The target is 3-hydroxyisobutyrate dehydrogenase, an enzyme of valine breakdown, here from the leotiomyceta group of fungi. The sequence shown may be just one domain of it.

Target sequence: MLGLSEAMLLGKRLGVDPQVLADIINNSTGRCWSSEINHPVPGVKARDSSPPAHRNYEGGFVTKLAHKDLALAVSAAKEANVPLAVARCVEETYRPLAKSKEFGDRDFSVIYEALDSLGFTGQSSKL

The site lies near the start of this chain. One helical stretch presents target residues A7, L10, R13 and L14, and a loop from G15 to D17 leads into another, bearing V20, L21, D23, I24, I25 and N27. A loop from S28 to G30 completes the surface.

The binder is a 64-residue minibinder that meets this site with three helices.

Starting binder: SPRRRAFRELLRLIRELRRAPPEEQEAVGDRIIRHIDEAGPNVVFADIIEALAQILVAYRAENQ

This is the structural model for those sequences.
Amino acid sequence: MLGLSEAMLLGKRLGVDPQVLADIINNSTGRCWSSEINHPVPGVKARDSSPPAHRNYEGGFVTKLAHKDLALAVSAAKEANVPLAVARCVEETYRPLAKSKEFGDRDFSVIYEALDSLGFTGQSSKL
Amino acid sequence: SPRRRAFRELLRLIRELRRAPPEEQEAVGDRIIRHIDEAGPNVVFADIIEALAQILVAYRAENQ
């Protein structure tokens, strides 16, 4: 979800049609459940005709729960001495979103909108 | 190397996509998809991200 949202945000900043970029990604090694079924960009067509992003990120798998699962996985990996680079970064990114009244109760694909809101202003180094 | 050639072609096509008017972007996108298919293991998701980021950096430098 995070990697897809970052790629889609890069495309947005370039003025590339989000549907065109989504189709490119779905025909590459970037294809995953998120990019095919639960696309984070509002209005991008997915195999599910109504992903949460089409309905203001309502329903789906809420950010609070996604973060809780990530935090448990990171803790378990640390106890097992398994180095997590990507999962640790993802947990750290979702951590403030899980506590947010704006994002915490929305589908975990809302991370796309959270990244979009911060990257434009350049005022937050925490996300 | 095959990877370097495949990446240069990806960069060229994404620059073309950015410059294309909205009605042409789907056709350029289909050419990018064809390139990815023909390149096989020489173009992966990370290469798409790198290409987008490099073009964005170049665009911002031109407009500063």

Each variant is built on the best design so far, the incumbent, and compared with it. Substitutions are always in the binder. All structures and binding effects here, however believable, are computed rather than measured.

## Variant 1: F45L and I55L

Q: What happens when F45L and I55L put leucine at two places on helix 3?

A: Predicted affinity decreases. In the starting design, binder F45 rests against target G3, A7, I25 and G30 and makes a backbone hydrogen bond to target T29, while binder I55 meets target L14. The variant cannot be placed reliably on the target. Leucine may cover too little of the ring's footprint, but either substitution could be responsible.

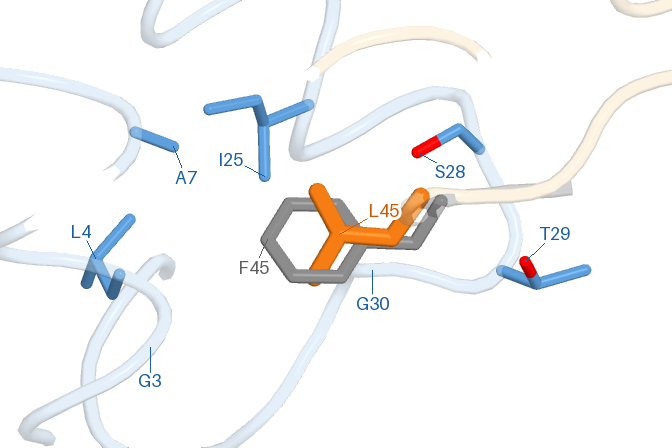
F45L near target A7, I25, T29 and G30, with the old side chain in gray, the new one in orange and target residues in blue. Each close-up shows one of several predicted models, with close polar atoms joined by dashes; the text follows the consensus of the predictions, so the two can differ.

## Variant 2: E26R and I49V

Q: How does the binder fare with E26R on helix 2 and I49V on helix 3?

A: It is predicted to bind more tightly and becomes the incumbent. Binder E26 only grazes target V20, whereas R26 lies against it and forms a salt bridge with target D23. The shorter V49 eases away from target A7. Pairing opposite charges is the likelier source of the gain, though neither substitution is tested alone.

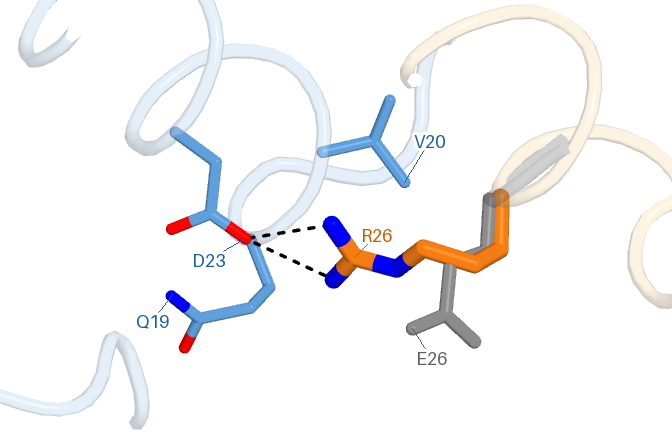
E26R beside target Q19, V20 and D23.

## Variant 3: G29S and R60E

Q: What about G29S on helix 2 with R60E on helix 3?

A: The calculation disfavors this pair. Serine, like the glycine before it, just brushes target V20 and I24. Binder R60 touches target F120 in the incumbent's model, but E60 finds no lasting partner, and binder I33 loses its contact with target D23. Either loss might contribute.

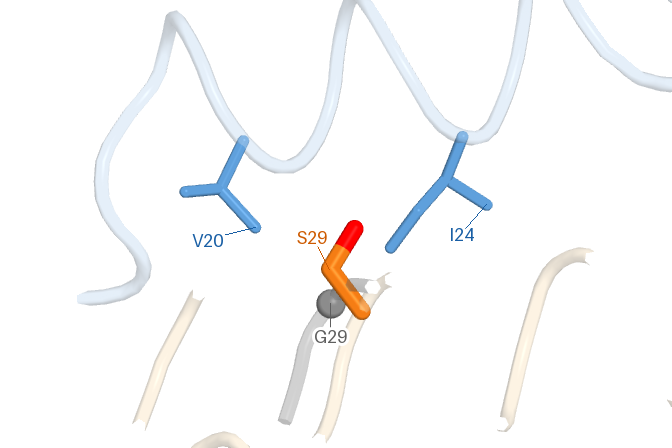
G29S beside target V20 and I24.

## Variant 4: R18Y and I33Y

Q: What comes of two tyrosines, R18Y on helix 1 and I33Y on helix 2?

A: The variant underperforms in silico. In the incumbent, R18 leans on target L14, and I33 nestles against target D23, I24 and N27. No dependable arrangement emerges with the tyrosines, so crowding by the rings is only a guess.

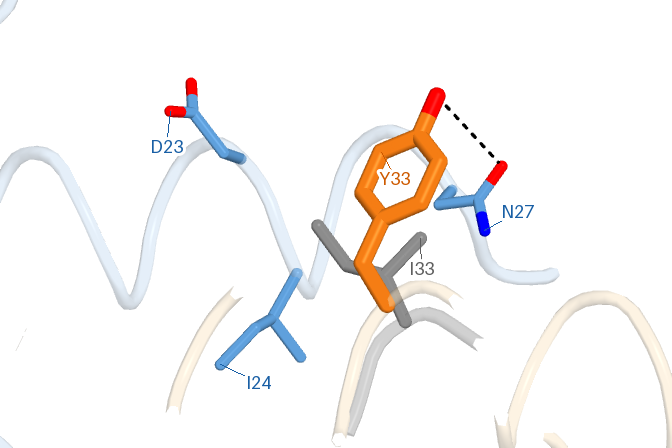
I33Y with target D23, I24 and N27.

## Variant 5: I33L

Q: Does I33L, an exchange between isomers, make a difference on its own?

A: Yes, it is predicted to diminish binding. The fit of binder I33 against target D23, I24 and N27 gives way to an uncertain docking. Since size and hydrophobicity hardly change, the patch seems to prefer the shape of isoleucine, which branches closer to the backbone.

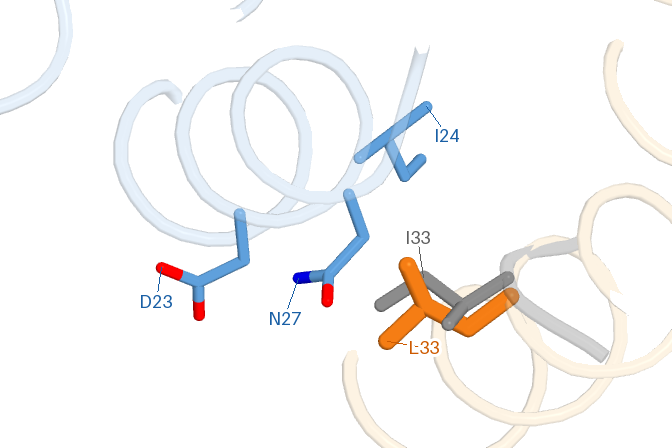
I33L with target D23, I24 and N27.

## Variant 6: I33L and F45K

Q: And if I33L is combined with F45K?

A: Predicted affinity decreases sharply, and the binder's position is again unresolved. The drop exceeds that of I33L alone, which implicates F45K. Lysine probably makes a poor replacement because it brings a charge to the nonpolar surface around target A7 and I25.

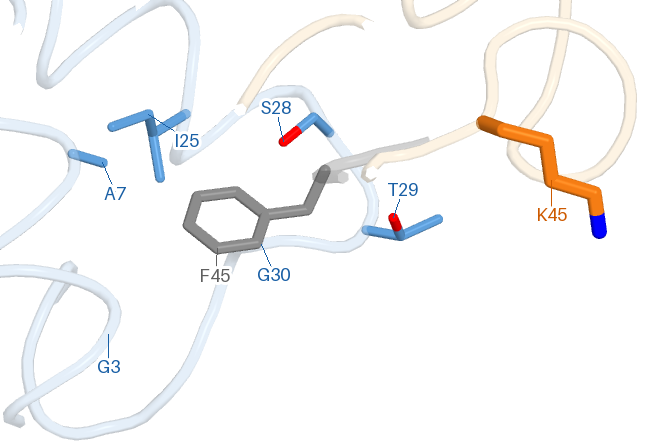
F45K, with the variant laid onto the earlier design's pose, near target G3, A7, I25 and G30.

## Variant 7: L52M

Q: What does L52M do on helix 3?

A: Predicted affinity is essentially unchanged, and the incumbent keeps its leucine. Binder L52 sits against target L10, L14 and L21. Methionine preserves those contacts and also reaches target A7. A flexible hydrophobic chain appears acceptable here, although the extra reach brings no evident benefit.

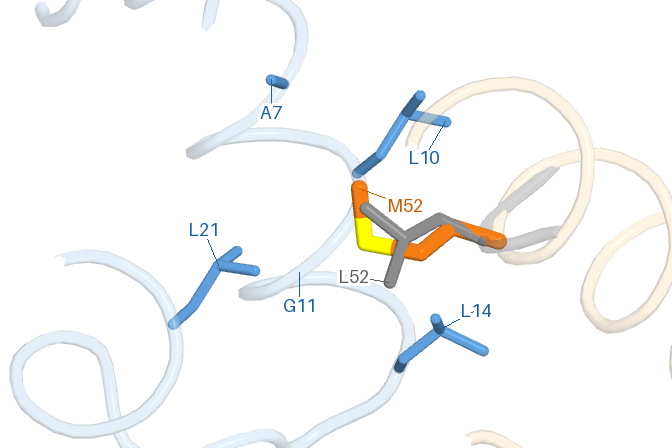
L52M among target A7, L10, L14 and L21.

## Variant 8: R18G

Q: What follows when R18G removes a side chain from helix 1?

A: Predicted affinity increases, and R18G is carried forward. Glycine retains little of arginine's contact with target L14, but binder Q25 gains a hydrogen bond to the backbone of target G15. Meanwhile, binder L17 lets go of target V20, and binder L52 of target L14. A small shift toward the target's loop may help, though these mixed changes do not fully explain the result.

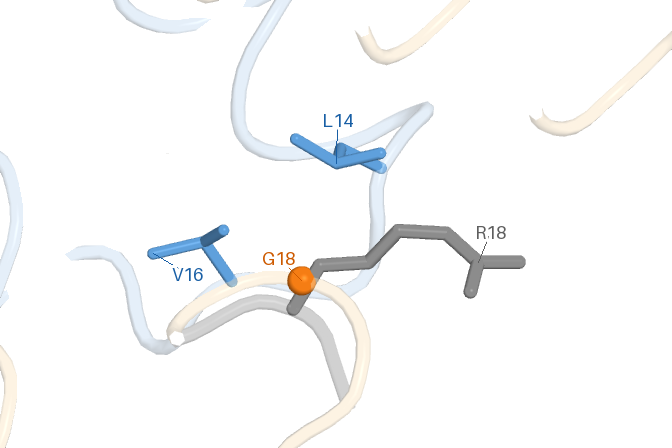
R18G beside target L14 and V16.

## Variant 9: G18S and V44S

Q: How do G18S and V44S, the latter in the loop before helix 3, affect the design?

A: The calculation finds little difference, so neither is kept. Binder S18 restores contact with target L14, and the packing that binder L17 and L52 gave up returns. However, S44 only skims target T29, where valine sits snugly. The gains and the loss may cancel.

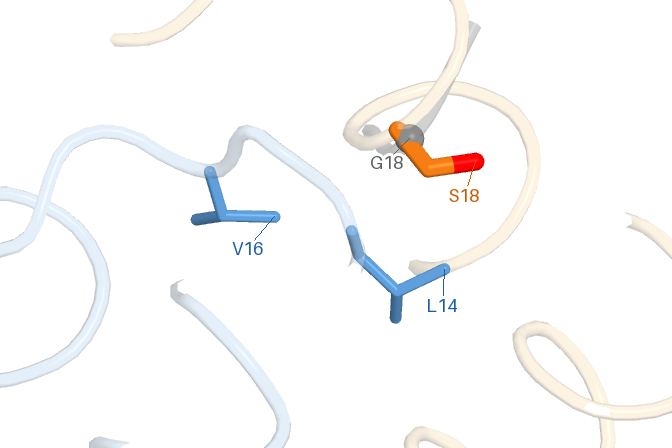
G18S beside target L14 and V16.

## Variant 10: F45N and L56A

Q: What is the effect of F45N and L56A, both on helix 3?

A: The variant is predicted to bind far more weakly. It gives up the ring that covers target A7, I25 and G30 along with the leucine that lies against target R13 and L14, and no trustworthy complex results. Losing hydrophobic surface at both ends of the site is a plausible cause.

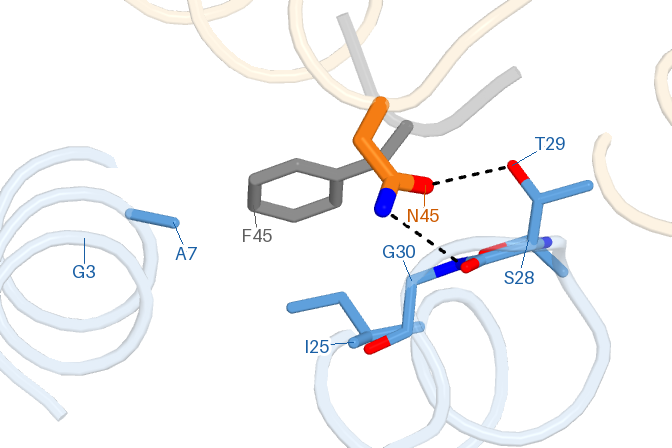
F45N near target A7, I25, T29 and G30.

## Variant 11: F45D and I55A

Q: Where does F45D with I55A leave the binder?

A: It is strongly disfavored by the calculation. Binder D45 hydrogen-bonds to target T29 and the backbone of G30, but abandons target A7 and I25. Binder V44 and A53 also lose their respective contacts with target T29 and L10, while A55 still reaches target L14. The new polar bonds apparently cannot repay the lost nonpolar packing.

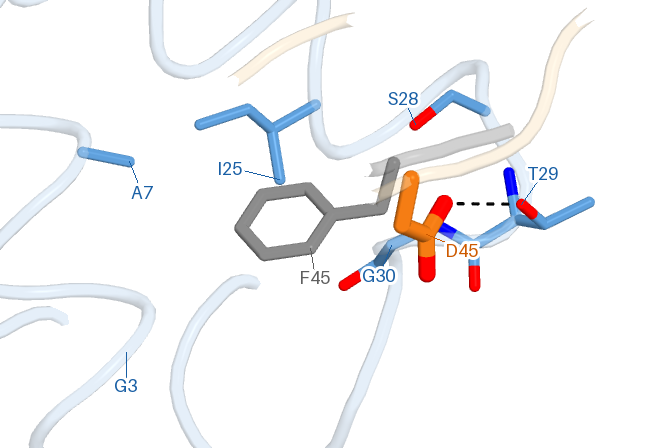
F45D near target A7, I25, T29 and G30.

## Variant 12: D37H and A53S

Q: What do D37H on helix 2 and A53S on helix 3 bring?

A: Together they are predicted to boost binding, and both join the incumbent. Binder D37 has no consistent partner, whereas H37 rests on target N27 and hydrogen-bonds to it. Binder S53 touches target L10 more lightly than alanine does. Histidine's polar ring suits an amide neighbor and may supply the gain, but the pair shares the credit.

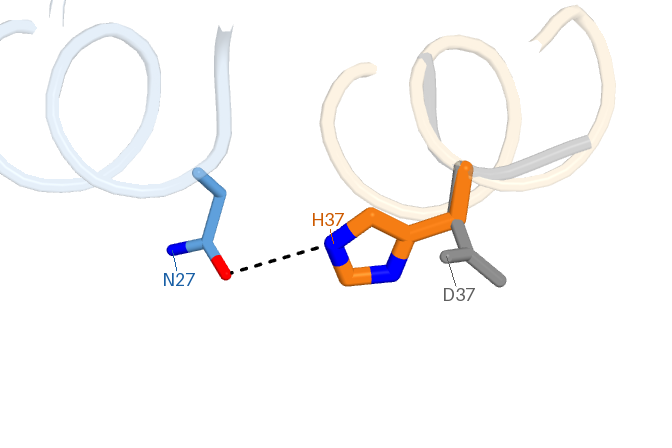
D37H beside target N27.

## Variant 13: L52F and I55F

Q: How does helix 3 respond to two phenylalanines, L52F and I55F?

A: Predicted affinity decreases steeply. In the incumbent, L52 fits against target L10 and L21, and I55 against target L14. With the rings, the model settles on no clear binding mode. They may be too bulky and rigid for the space between the helices.

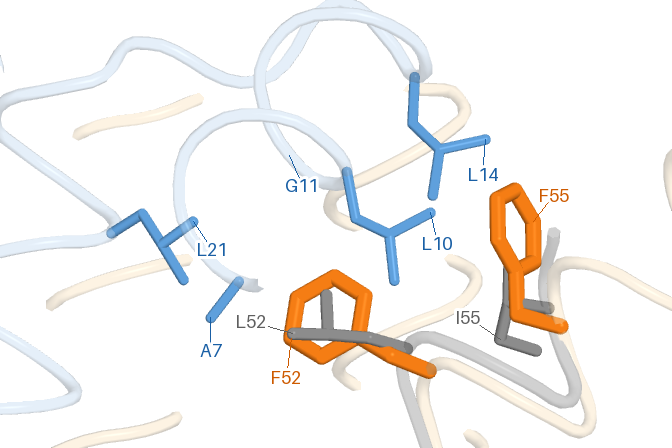
L52F and I55F among target A7, L10, L14 and L21.

## Variant 14: I48R and L56I

Q: What about I48R and L56I on the same helix?

A: This variant underperforms badly in silico. Binder I48 lies just within reach of target I24 and S28, and L56 presses on target R13 and L14. Where their replacements sit is uncertain. A partly buried charge or the altered branching could be at fault.

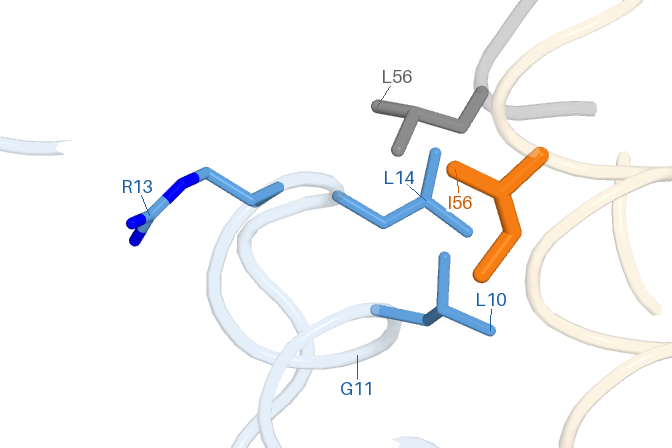
L56I, with the variant laid onto the earlier design's pose, near target L10, R13 and L14.

## Variant 15: L56H and Y59W

Q: What happens with L56H and Y59W, toward the end of helix 3?

A: They are predicted to diminish binding greatly. Binder L56 and Y59 both cover target L14, with L56 also meeting target R13, and neither replacement holds a stable contact. Added packing of binder L17 against target V20 and binder I48 against target I24 seems unable to compensate.

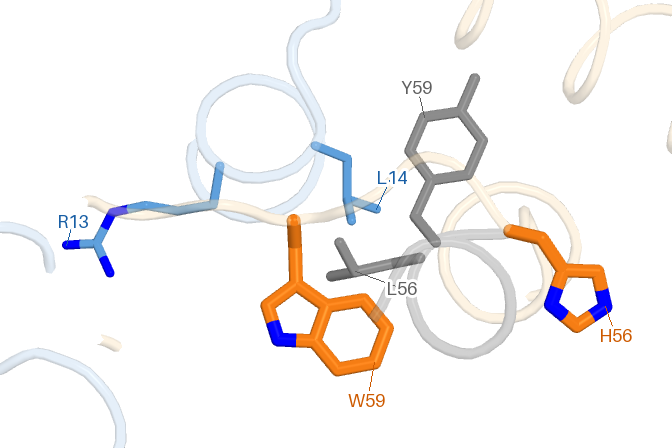
L56H and Y59W near target R13 and L14, with the old binder laid onto the new pose.

## Variant 16: I55A and Y59K

Q: How does I55A fare alongside Y59K?

A: The pair outperforms the incumbent in silico, and both substitutions are kept. Binder A55 and K59 maintain contact with target L14, and the lysine adds a hydrogen bond to its backbone. Binder L17 also regains target V20. Lysine may suit this helix end because its carbon chain can pack while its amine reaches a carbonyl. The result also suggests that F45D is the main liability in variant 11.

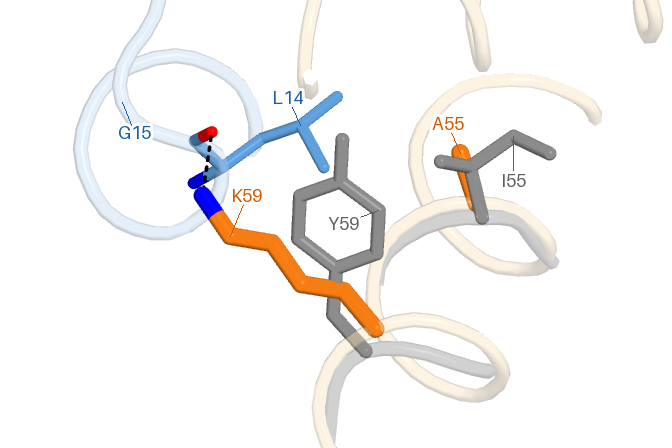
Y59K and I55A beside target L14 and G15.

## Variant 17: L17R and L52D

Q: What do two charges, L17R on helix 1 and L52D on helix 3, do?

A: The binder is predicted to bind much more weakly. Its L17 ordinarily covers target V16 and V20, and its L52 covers target L10 and L21. The variant has no convincing placement, probably because charged groups would shed water here without finding polar partners.

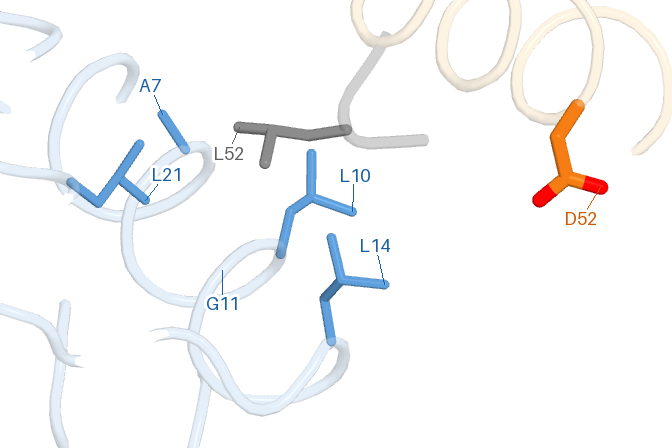
L52D, with the variant laid onto the earlier design's pose, among target L10, L14 and L21.

## Variant 18: I36N and L52I

Q: What results from I36N on helix 2 together with L52I?

A: The calculation heavily disfavors them. Binder I52 keeps leucine's contacts with target L10 and L21. Binder N36, however, loses target S28 and only brushes target I24, while neighboring binder H37 parts from target N27 altogether. That points toward I36N, without isolating it.

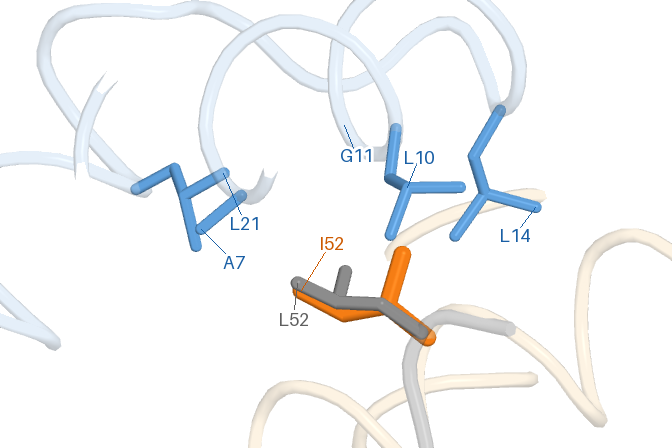
L52I among target A7, L10, L14 and L21.

## Variant 19: Q25Y

Q: What does Q25Y on helix 2 do by itself?

A: Predicted affinity decreases by a wide margin. Binder Q25 hydrogen-bonds to the backbone of target G15 and D17. Tyrosine merely lies against D17, and binder R26 loses its packing with target V20. Glutamine's amide, which can both donate and accept hydrogen bonds, seems much better matched to this loop.

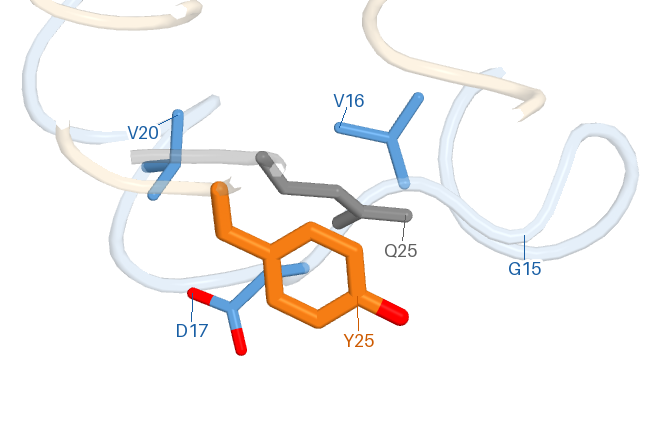
Q25Y beside target G15, V16, D17 and V20.

## The overall best design

Variant 16 is the best of the series and is predicted to bind far more tightly than the start. It carries R18G, E26R, D37H, I49V, A53S, I55A and Y59K, and its interface is modelled with confidence.

Final binder: SPRRRAFRELLRLIRELGRAPPEEQRAVGDRIIRHIHEAGPNVVFADIVEALSQALVAKRAENQ

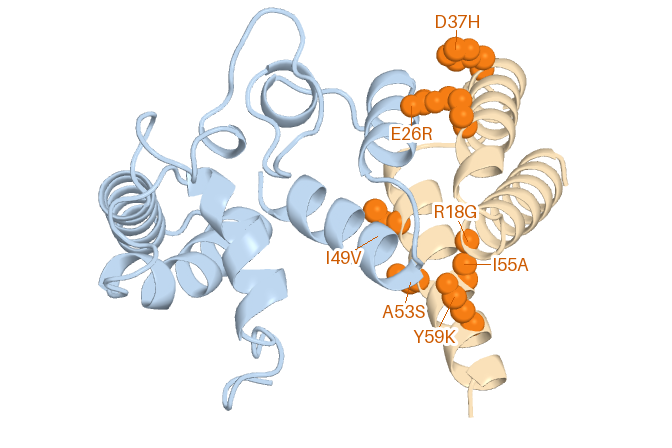
The final complex, with the target in pale blue, the binder in pale orange and the side chains that differ from the start as orange spheres.

## What this target wants

The predictions favor a closely fitted hydrophobic core. That means phenylalanine at binder position 45 over target A7, I25 and G30, leucine or methionine at 52 against target L10 and L21, and isoleucine at 33 against target I24. Binder L17, I36 and L56 also look worth preserving, although that evidence comes from paired substitutions.

Around this core, the calculation favors polar side chains with specific partners: binder Q25 for the backbone of target G15 and D17, R26 for target D23, H37 for target N27, and K59 for the backbone of target L14. Binder positions 18 and 55 can be small.

The predictions argue against putting charged or polar groups in the hydrophobic core, forcing rings into its aliphatic positions, or trading the hydrogen bonds of binder Q25 for bulk. Even an isomer deserves caution, since I33L alone lowers predicted affinity.